# Binding a strand and its flanking helices on an oxidoreductase

An exposed β-strand between hydrophobic surfaces poses two chemical problems at once: its backbone needs hydrogen-bond partners, and the nonpolar side chains around it need a complementary cover. Such a site, on an oxidoreductase from Pseudomonadota (possibly one domain of the enzyme), was the target of a 64-residue minibinder. None of these binders was made or assayed; all structures and outcomes were computed.

Target sequence: MDILVNNSGVYEFASIDEITEEHFYRLFNINVLGTLLTTQAAAKHLGDGGSVINISSAVSRITPPNSAVYTGTKGAVDAITGSLARELGPRKIRVNAINPGLIETEGTKTANVVGSEMEQFIISQTPLGRSDQVQDIAPLAVFLASDDARWLTGETLIASDGLR

Starting binder: MKEKFKVITEELKDQFKDHRYVIFNFDGEDISVEVQIGGKVFKVEADNVKEAIEAFDELIEKYA

This is the structural model for those sequences.
């Protein structure tokens, strides 16, 4: 086994007044515990030169309001990435994260985010003038998995068009 | 997010054809694992994280 990708995309907003224990456990059990348990299982089979890539989020740096639980899970993923990189480094296994920004999805379209004043504001704050797309993120995962990234471990690559 | 992460897997398939890889996709209530081993790609839908990991372990045992 050469490559592990942990692609945890559970995304949910709640203000401090709306947070529930159920909401907390749902997001943390999948985004944080899920990442740990999948890495535990796959690490048994990762060899020398293995690469672990965690899909986190730029929200760990942006810290938007009404996102404390979701943002917390991605902050935890960033910290876990650093810890596992130090732990697995002696086995020549690299562990890195990619932190995408706002990515256009069916969820953001359904919630009327696309074309909204919120989307226009986000675009106005991004130096490249658009939201993230899958084709912006996938090549970074390919790079981090390649030998060209052999000197990168414990890094969080913010891929949010400068929005941070 | 579901469709975008599915496309990431498709982009990786050709780039990693000479590698053994595993991708765990956790998109809301939709949980799956995709494994390339022995030049074949297997995708298993799961109900939870534990089942996705069990499916991964079974694929590795059978095809490694």
């Amino acid at each position: 086994m050469d490559i592990l990708v942990n692609n945890s995309g559970v995304y949910e907003f709640a203000s401090i007044d709306e947070i529930t224990e159920e909401h907390f456990y749902r997001l943390f059990n999948i985004n944080v515990l899920g990442t740990l348990l999948t890495t535990q299982a796959a690490a048994k089979h990762l060899g020398d030169g293995g690469s672990v890539i965690n899909i986190s989020s730029a929200v760990s740096r942006i810290t938007p309001p009404n996102s404390a639980v979701y943002t917390g899970t991605k902050g935890a993923v960033d910290a876990i990435t650093g810890s596992l990189a130090r732990e697995l480094g002696p086995r020549k296994i690299r562990v890195n994260a990619i932190n995408p920004g706002l990515i256009e999805t069916e969820g953001t379209k359904t919630a009327n985010v696309v074309g909204s004043e919120m989307e226009q504001f986000i675009i106005s704050q991004t130096p490249l003038g658009r939201s993230d797309q899958v084709q912006d993120i996938a090549p970074l995962a390919v790079f981090l998995a390649s030998d060209d990234a052999r000197w990168l471990t414990g890094e969080t690559l913010i891929a949010s068009d400068g929005l941070r | 997010m579901k469709e975008k992460f599915k496309v990431i897997t498709e982009e990786l398939k050709d780039q990693f054809k000479d590698h053994r890889y595993v991708i765990f996709n956790f998109d809301g209530e939709d949980i799956s694992v995709e494994v390339q081993i022995g030049g074949k790609v297997f995708k298993v839908e799961a109900d939870n994280v534990k089942e996705a990991i069990e499916a991964f372990d079974e694929l590795i045992e059978k095809y490694a």

The binder's first strand paired with the target's backbone from Asp2 to Gly9. Its first helix lay against target Val134, Ala138 and Val142, and its second against target Leu37, Thr38, Ala41 and His45. A script chose substitutions in the binder, and each variant was built from and compared with the reference, the best design up to that point.

## The paired strand and its neighbors

The first variant was V7A+R20K+I23V. Binder Val7 had touched target Val134, Arg20 had rested on target Met1 while pairing with the backbone beside it, and Ile23 had met target Val5. Predicted binding moved upward, and this became the reference. All three new residues kept those contacts. Binder Ile8 gained target Val5 and Ile55, while binder Phe5 lost target Asn7 and Gly9. Smaller side chains may have let the first helix settle differently, although no single substitution could be credited.

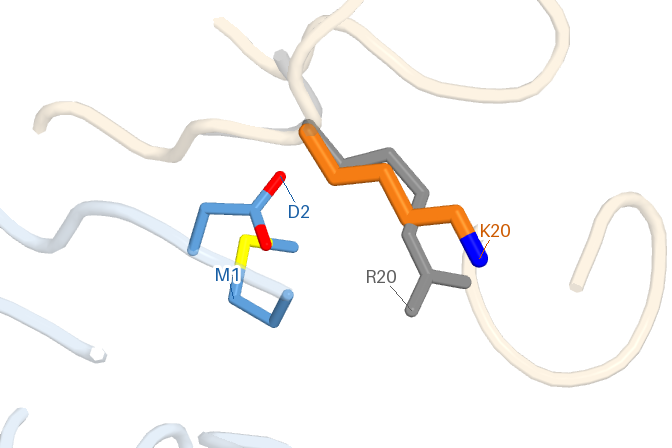
R20K is shown beside target Met1 and Asp2, with the old side chain gray, the new one orange and target residues blue. Each close-up shows one of several predicted models, with close polar atoms joined by dashes; the text counts only contacts that most of the models share.

K20R+V23I restored two starting residues, where binder Lys20 had touched target Met1 and Val23 had touched target Val5. The computed effect on binding was unfavorable, and the reference stayed. The contacts were unchanged and did not explain the loss. Since binder Ala7 remained, the comparison did show that Lys20 and Val23, taken together, contributed something.

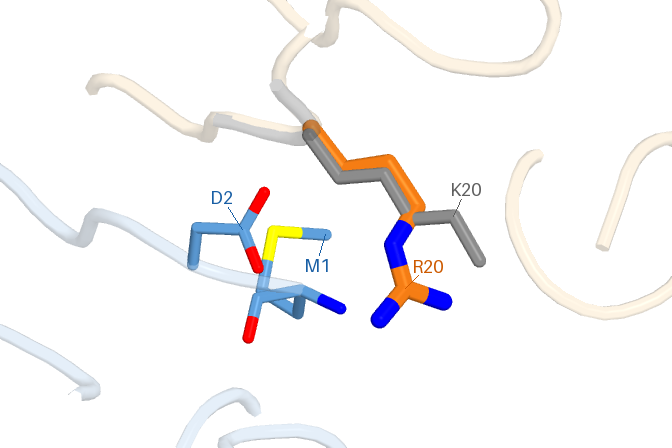
K20R is shown beside target Met1 and Asp2.

In V23A+D57V, the replaced valine had packed against target Val5, and the aspartate had grazed target His45. Modelled binding was severely impaired. Binder Ala23 scarcely reached target Val5, Val57 only brushed target Ala41, and the binder shifted, its Ile8 also leaving target Val5. Removing two methyl groups at position 23 may have loosened this cluster, though D57V could have contributed.

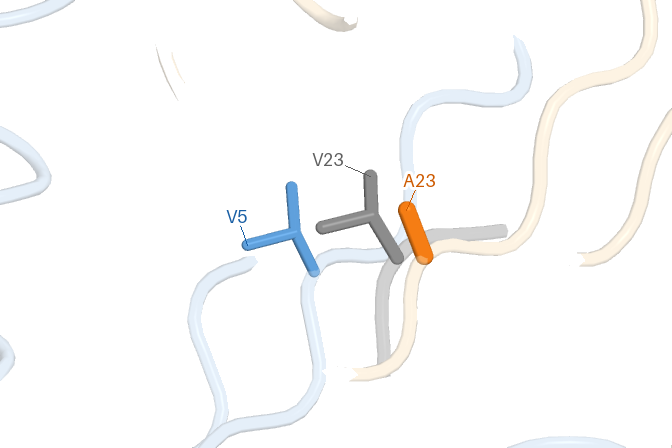
V23A is shown with target Val5.

F24L+I53M changed two residues that shared target Thr38. Binder Phe24 had also covered target Leu4, and Ile53 had met target Leu37 and Ala41. Scoring predicted much poorer binding. Binder Leu24 kept the backbone hydrogen bonds but lost target Leu4, and Met53 lost target Ala41. Both replacements were hydrophobic, so shape and reach probably mattered as well as nonpolar character.

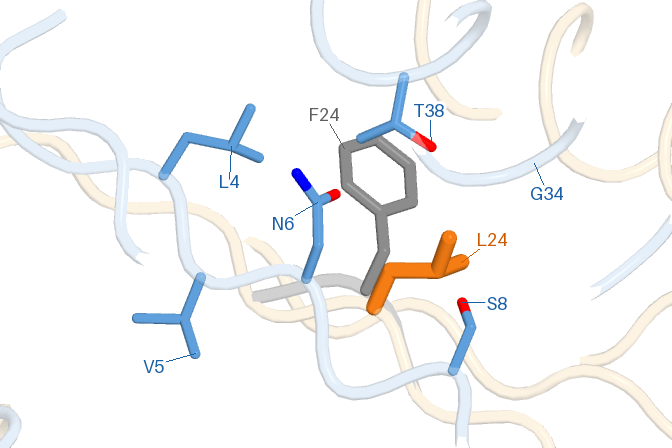
F24L is shown among target Leu4, Val5, Asn6, Ser8, Gly34 and Thr38.

E11Y+F24H+G28Y replaced binder Glu11, which had lain on target Ala138 and Val142, Phe24, on target Leu4 and Thr38, and Gly28, marginally near target Val10 and Ile30. Its predicted affinity trailed the reference's by a wide margin. Binder His24 hydrogen-bonded to target Asn6, Ser8 and Thr38 but left Leu4. The tyrosines added packing on target Pro139 and Val10, while the pose shifted and binder Ile8 lost target Val5 and Ile55. Burying a polar ring costs its hydration, which the new bonds may not have repaid.

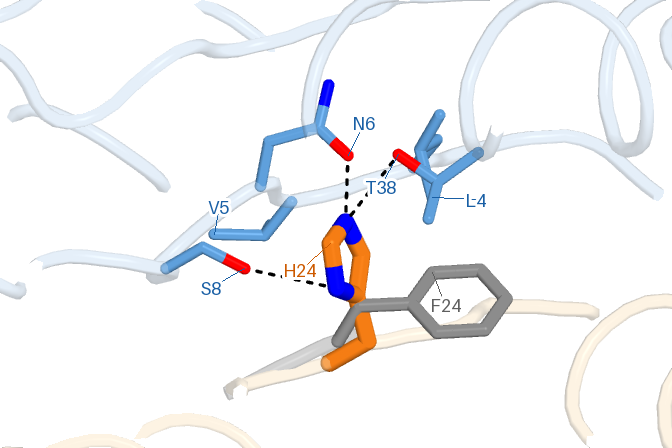
F24H is shown with target Leu4, Val5, Asn6, Ser8 and Thr38.

## Along the strand from the target's amino terminus

K20M+V35M altered binder Lys20, which had packed against target Met1, and Val35, which had hardly reached it. The predicted change in binding had no clear direction, so the reference stood. Binder Met20 kept the packing and backbone bonds, and Met35 remained peripheral. The positive charge at position 20 seemed dispensable, plausibly because its hydrogen bonds came from the main chain.

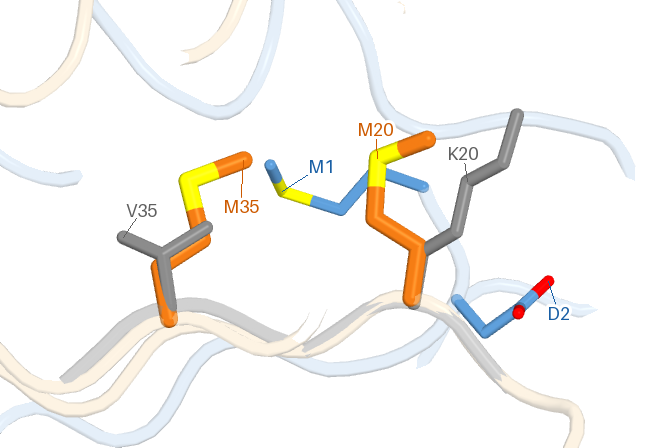
K20M+V35M is shown near target Met1 and Asp2.

Before H19G+K20R, binder His19 had leaned on target Asp2 and Lys20 on target Met1. The computed effect on binding was essentially null, and neither change was kept. Binder Gly19 nearly lost contact with target Asp2, while Arg20 formed a salt bridge to it. The changes may have cancelled, or both may have been minor, as ion pairs exposed to water often are.

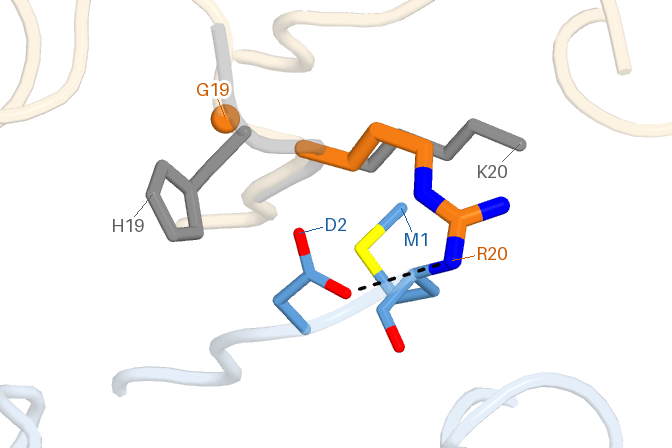
H19G+K20R is shown with target Met1 and Asp2.

H19N+F24Q+F26N put amides in place of three rings. Binder His19 had touched target Asp2, Phe24 target Leu4 and Thr38, and Phe26 target Ser8, Ile30, Gly34 and Thr38. Binding was predicted to be impaired. The strand stayed paired and binder Asn19 hydrogen-bonded to target Asp2, but Gln24 lost target Leu4, and Asn26 lost target Gly34 and Thr38. Added polar contacts, including a salt bridge from binder Asp57 to target Lys44, apparently did not make up for the lost packing.

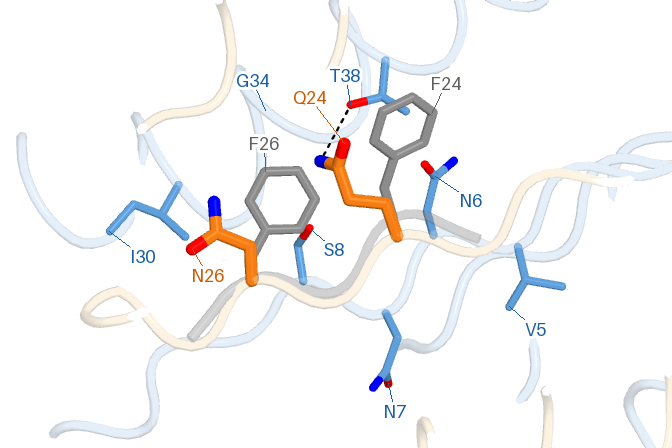
F24Q+F26N is shown along target Val5 to Ser8, with Ile30, Gly34 and Thr38.

I8L+K20Y+F24N changed binder Ile8, which had nestled among target Val5, Ile55, Ala138 and Ala141, and the backbone-paired Lys20 and Phe24, which had covered target Met1, Leu4 and Thr38. The calculation suggested far poorer binding. Binder Leu8 retained only target Ile55 and Ala138, while Tyr20 and Asn24 lost their backbone bonds and almost all contact. Side-chain changes thus appeared able to disrupt main-chain pairing, though which one did so was unresolved.

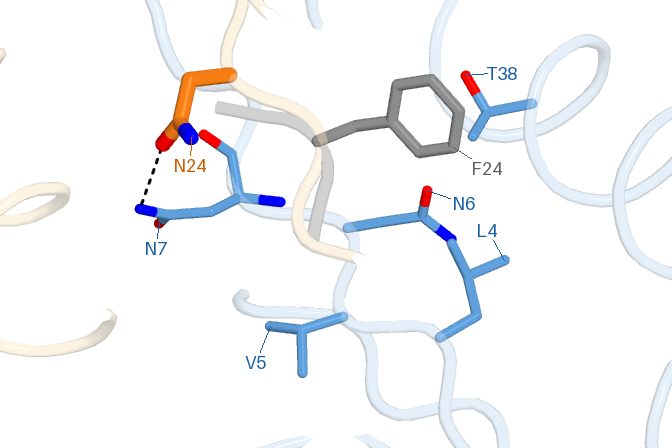
F24N is shown with target Leu4, Val5, Asn6, Asn7 and Thr38.

## The flanking helices

In N25S+I53V, the outgoing asparagine had hydrogen-bonded to target Asn7, and the isoleucine had spanned target Leu37, Thr38 and Ala41. Expected affinity about equalled that of the reference, which was retained. Binder Ser25 preserved the hydrogen bond, and Val53 held only target Ala41. A smaller polar group seemed adequate at position 25, and some packing at 53 seemed expendable.

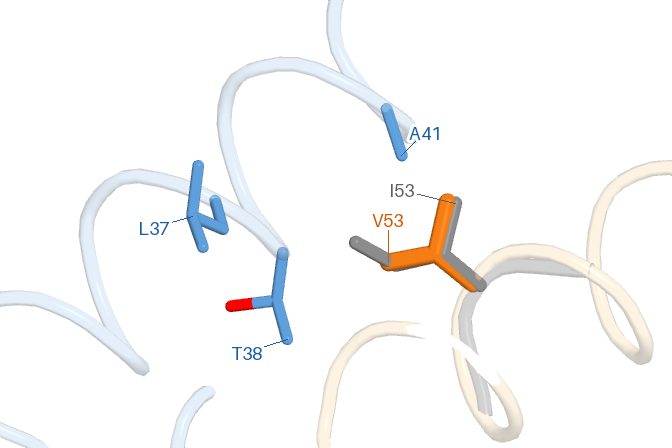
I53V is shown against target Leu37, Thr38 and Ala41.

K4L+V49T made a substitution in each helix. Binder Lys4 had touched target Ile103 and Val134, and Val49 had touched target Leu37. The direction of predicted binding was upward, and the variant became the reference. Binder Leu4 packed against target Val134 and Ile137, Thr49 kept target Leu37, and binder Glu3 gained a hydrogen bond to the backbone of target Glu106. Leucine plausibly suited this nonpolar patch better than a charged lysine, but its effect was not separated from that of V49T.

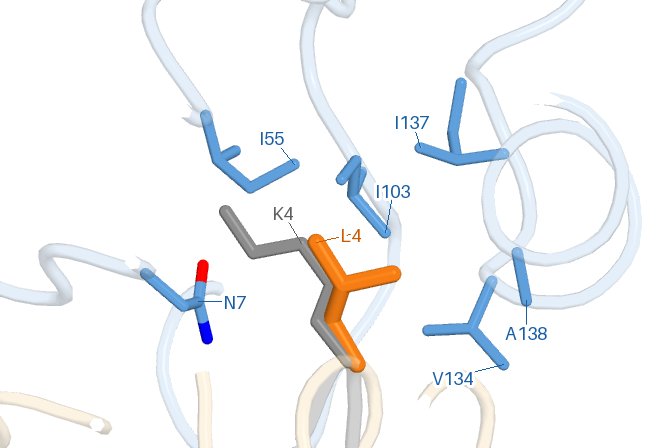
K4L is shown among target Asn7, Ile55, Ile103, Val134, Ile137 and Ala138.

E3N+V23W+F56W replaced binder Glu3, which had contacted target Thr105 and Glu106, Val23, on target Val5, and Phe56, on target Met1, Ala41, Ala42 and His45. Its modelled effect on binding was strongly unfavorable. Binder Asn3 lost the bond to target Glu106, and Trp56 lost target His45. Binder Trp23 packed on target Leu4 and paired with the backbone of target Val5, while binder Lys20 lost its backbone bond to target Ile3. The bulky indole at position 23 may have distorted the pairing.

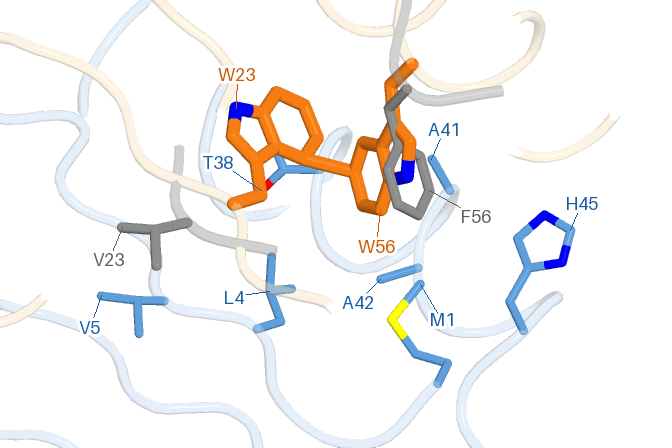
V23W+F56W is shown with target Met1, Leu4, Val5, Thr38, Ala41, Ala42 and His45.

## The first helix, its loop and the strand

Before F16L+Y21F+F24G, binder Phe16 had covered target Ile3, Val142, Ala145 and Ser146, Tyr21 had touched target Ile3, and Phe24 had bridged target Leu4 and Thr38. Predicted binding was greatly impaired. Binder Phe21 kept target Ile3, but Leu16 lost it, and Gly24 offered only backbone bonds. The space vacated at position 24 was a likely cause, alongside the reduced packing at 16.

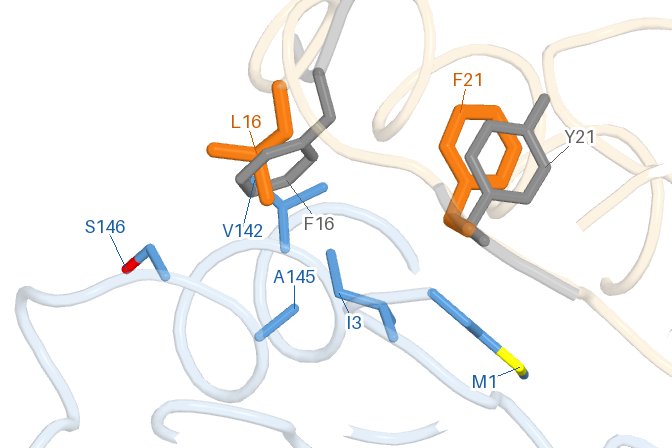
F16L+Y21F is shown with target Met1, Ile3, Val142, Ala145 and Ser146.

H19K+K20R+F26A changed the binder residues lying on target Asp2 and Met1 and removed the ring spanning target Ser8, Ile30, Gly34 and Thr38. Scoring predicted roughly unchanged binding, and the reference remained. Binder Ala26 kept its backbone bonds but packed only on target Ser8. Binder Lys19 added target Ile3, and Arg20 formed a salt bridge with target Asp2. Either the ring contributed less than its many neighbors implied, or these gains offset its removal.

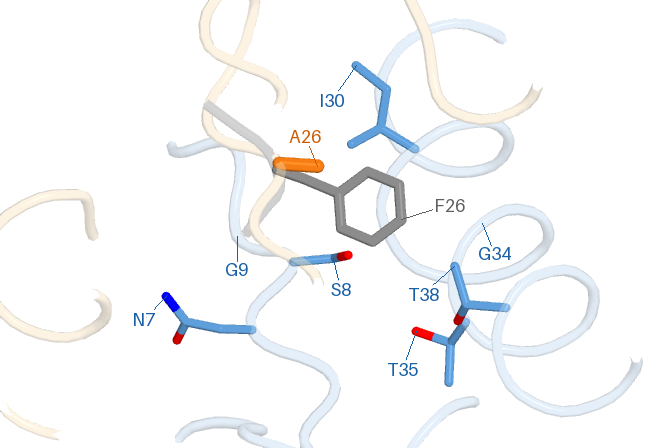
F26A is shown with target Asn7 to Gly9, Ile30, Gly34, Thr35 and Thr38.

L12Y+H19Y placed tyrosines where binder Leu12 had met target Ile3 and His19 had met target Asp2. The computed affinity fell short of the reference's. Binder Tyr19 added target Ile3, but Tyr12 lay on target Pro139 and Val142 instead, and binder Ile8 lost target Val5 and Ile55. The larger residue at position 12 may have displaced the first helix from the target's strand.

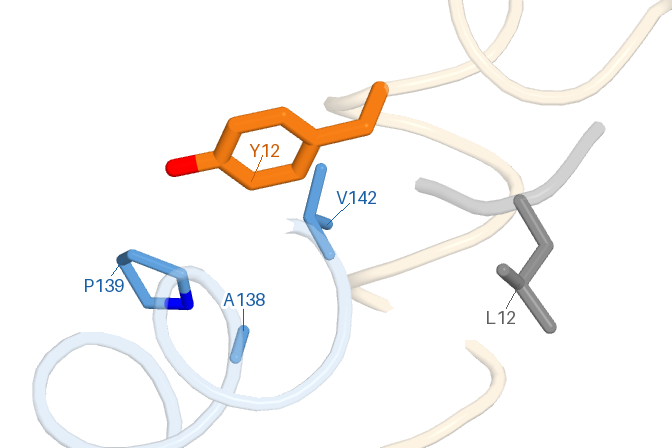
L12Y is shown near target Ala138, Pro139 and Val142, with the old binder laid onto the new pose.

E11I+V22Y+N25Y replaced binder Glu11, which had touched target Val142, Val22, packed against target Met1 and Leu4, and Asn25, hydrogen-bonded to target Asn7. Modelling suggested poorer binding. Binder Ile11 added target Ala138 and Pro139. Binder Tyr22 stayed paired but exchanged its packing partners for target Leu46, and Tyr25 lay on target Asn7 and Gly9 without the hydrogen bond. The rings may have been too large for these strand positions, though the three effects could not be separated.

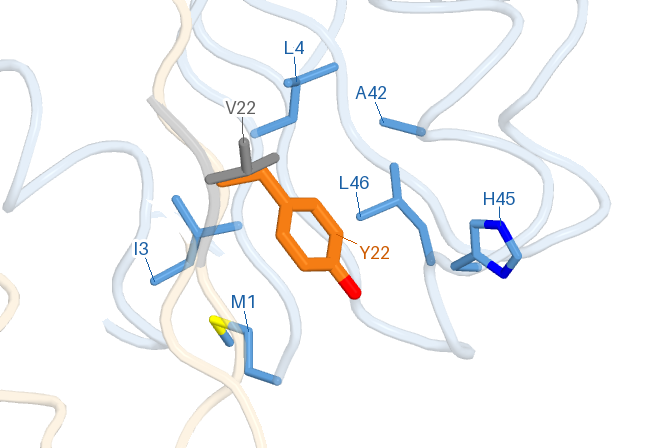
V22Y is shown among target Met1, Ile3, Leu4, Ala42, His45 and Leu46.

## The whole interface

The best design combined V7A+R20K+I23V with K4L+V49T. It was predicted to bind far better than the starting binder, and its interface was modelled with confidence.

Final binder: MKELFKAITEELKDQFKDHKYVVFNFDGEDISVEVQIGGKVFKVEADNTKEAIEAFDELIEKYA

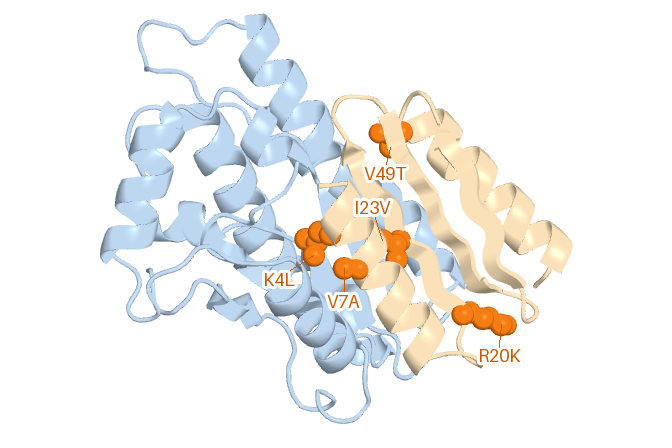
The final complex is shown with the target pale blue, the binder pale orange and the side chains that differ from the start as orange spheres.

The predictions favored a binder strand paired along target Asp2 to Gly9, with closely fitted nonpolar side chains on both faces. Because substitutions always came in groups, each positional preference remained an inference. The most consistent was phenylalanine at binder position 24, across target Leu4 and Thr38: every variant carrying leucine, histidine, glutamine, asparagine or glycine there fared worse. Valine was favored at binder positions 22 and 23, and a small hydrogen-bonding residue at 25.

On the flanks, the favored binder had aliphatic Leu4, Ile8 and Leu12 along its first helix, with aromatic Phe16 and Phe56 covering nonpolar patches on either side. Binder positions 19, 20, 26 and 53 accepted some changes at little predicted cost. The predictions argued against shrinking position 23 to alanine, putting large rings at 12, 22 or 23, or giving up the packing at 24 for extra hydrogen bonds.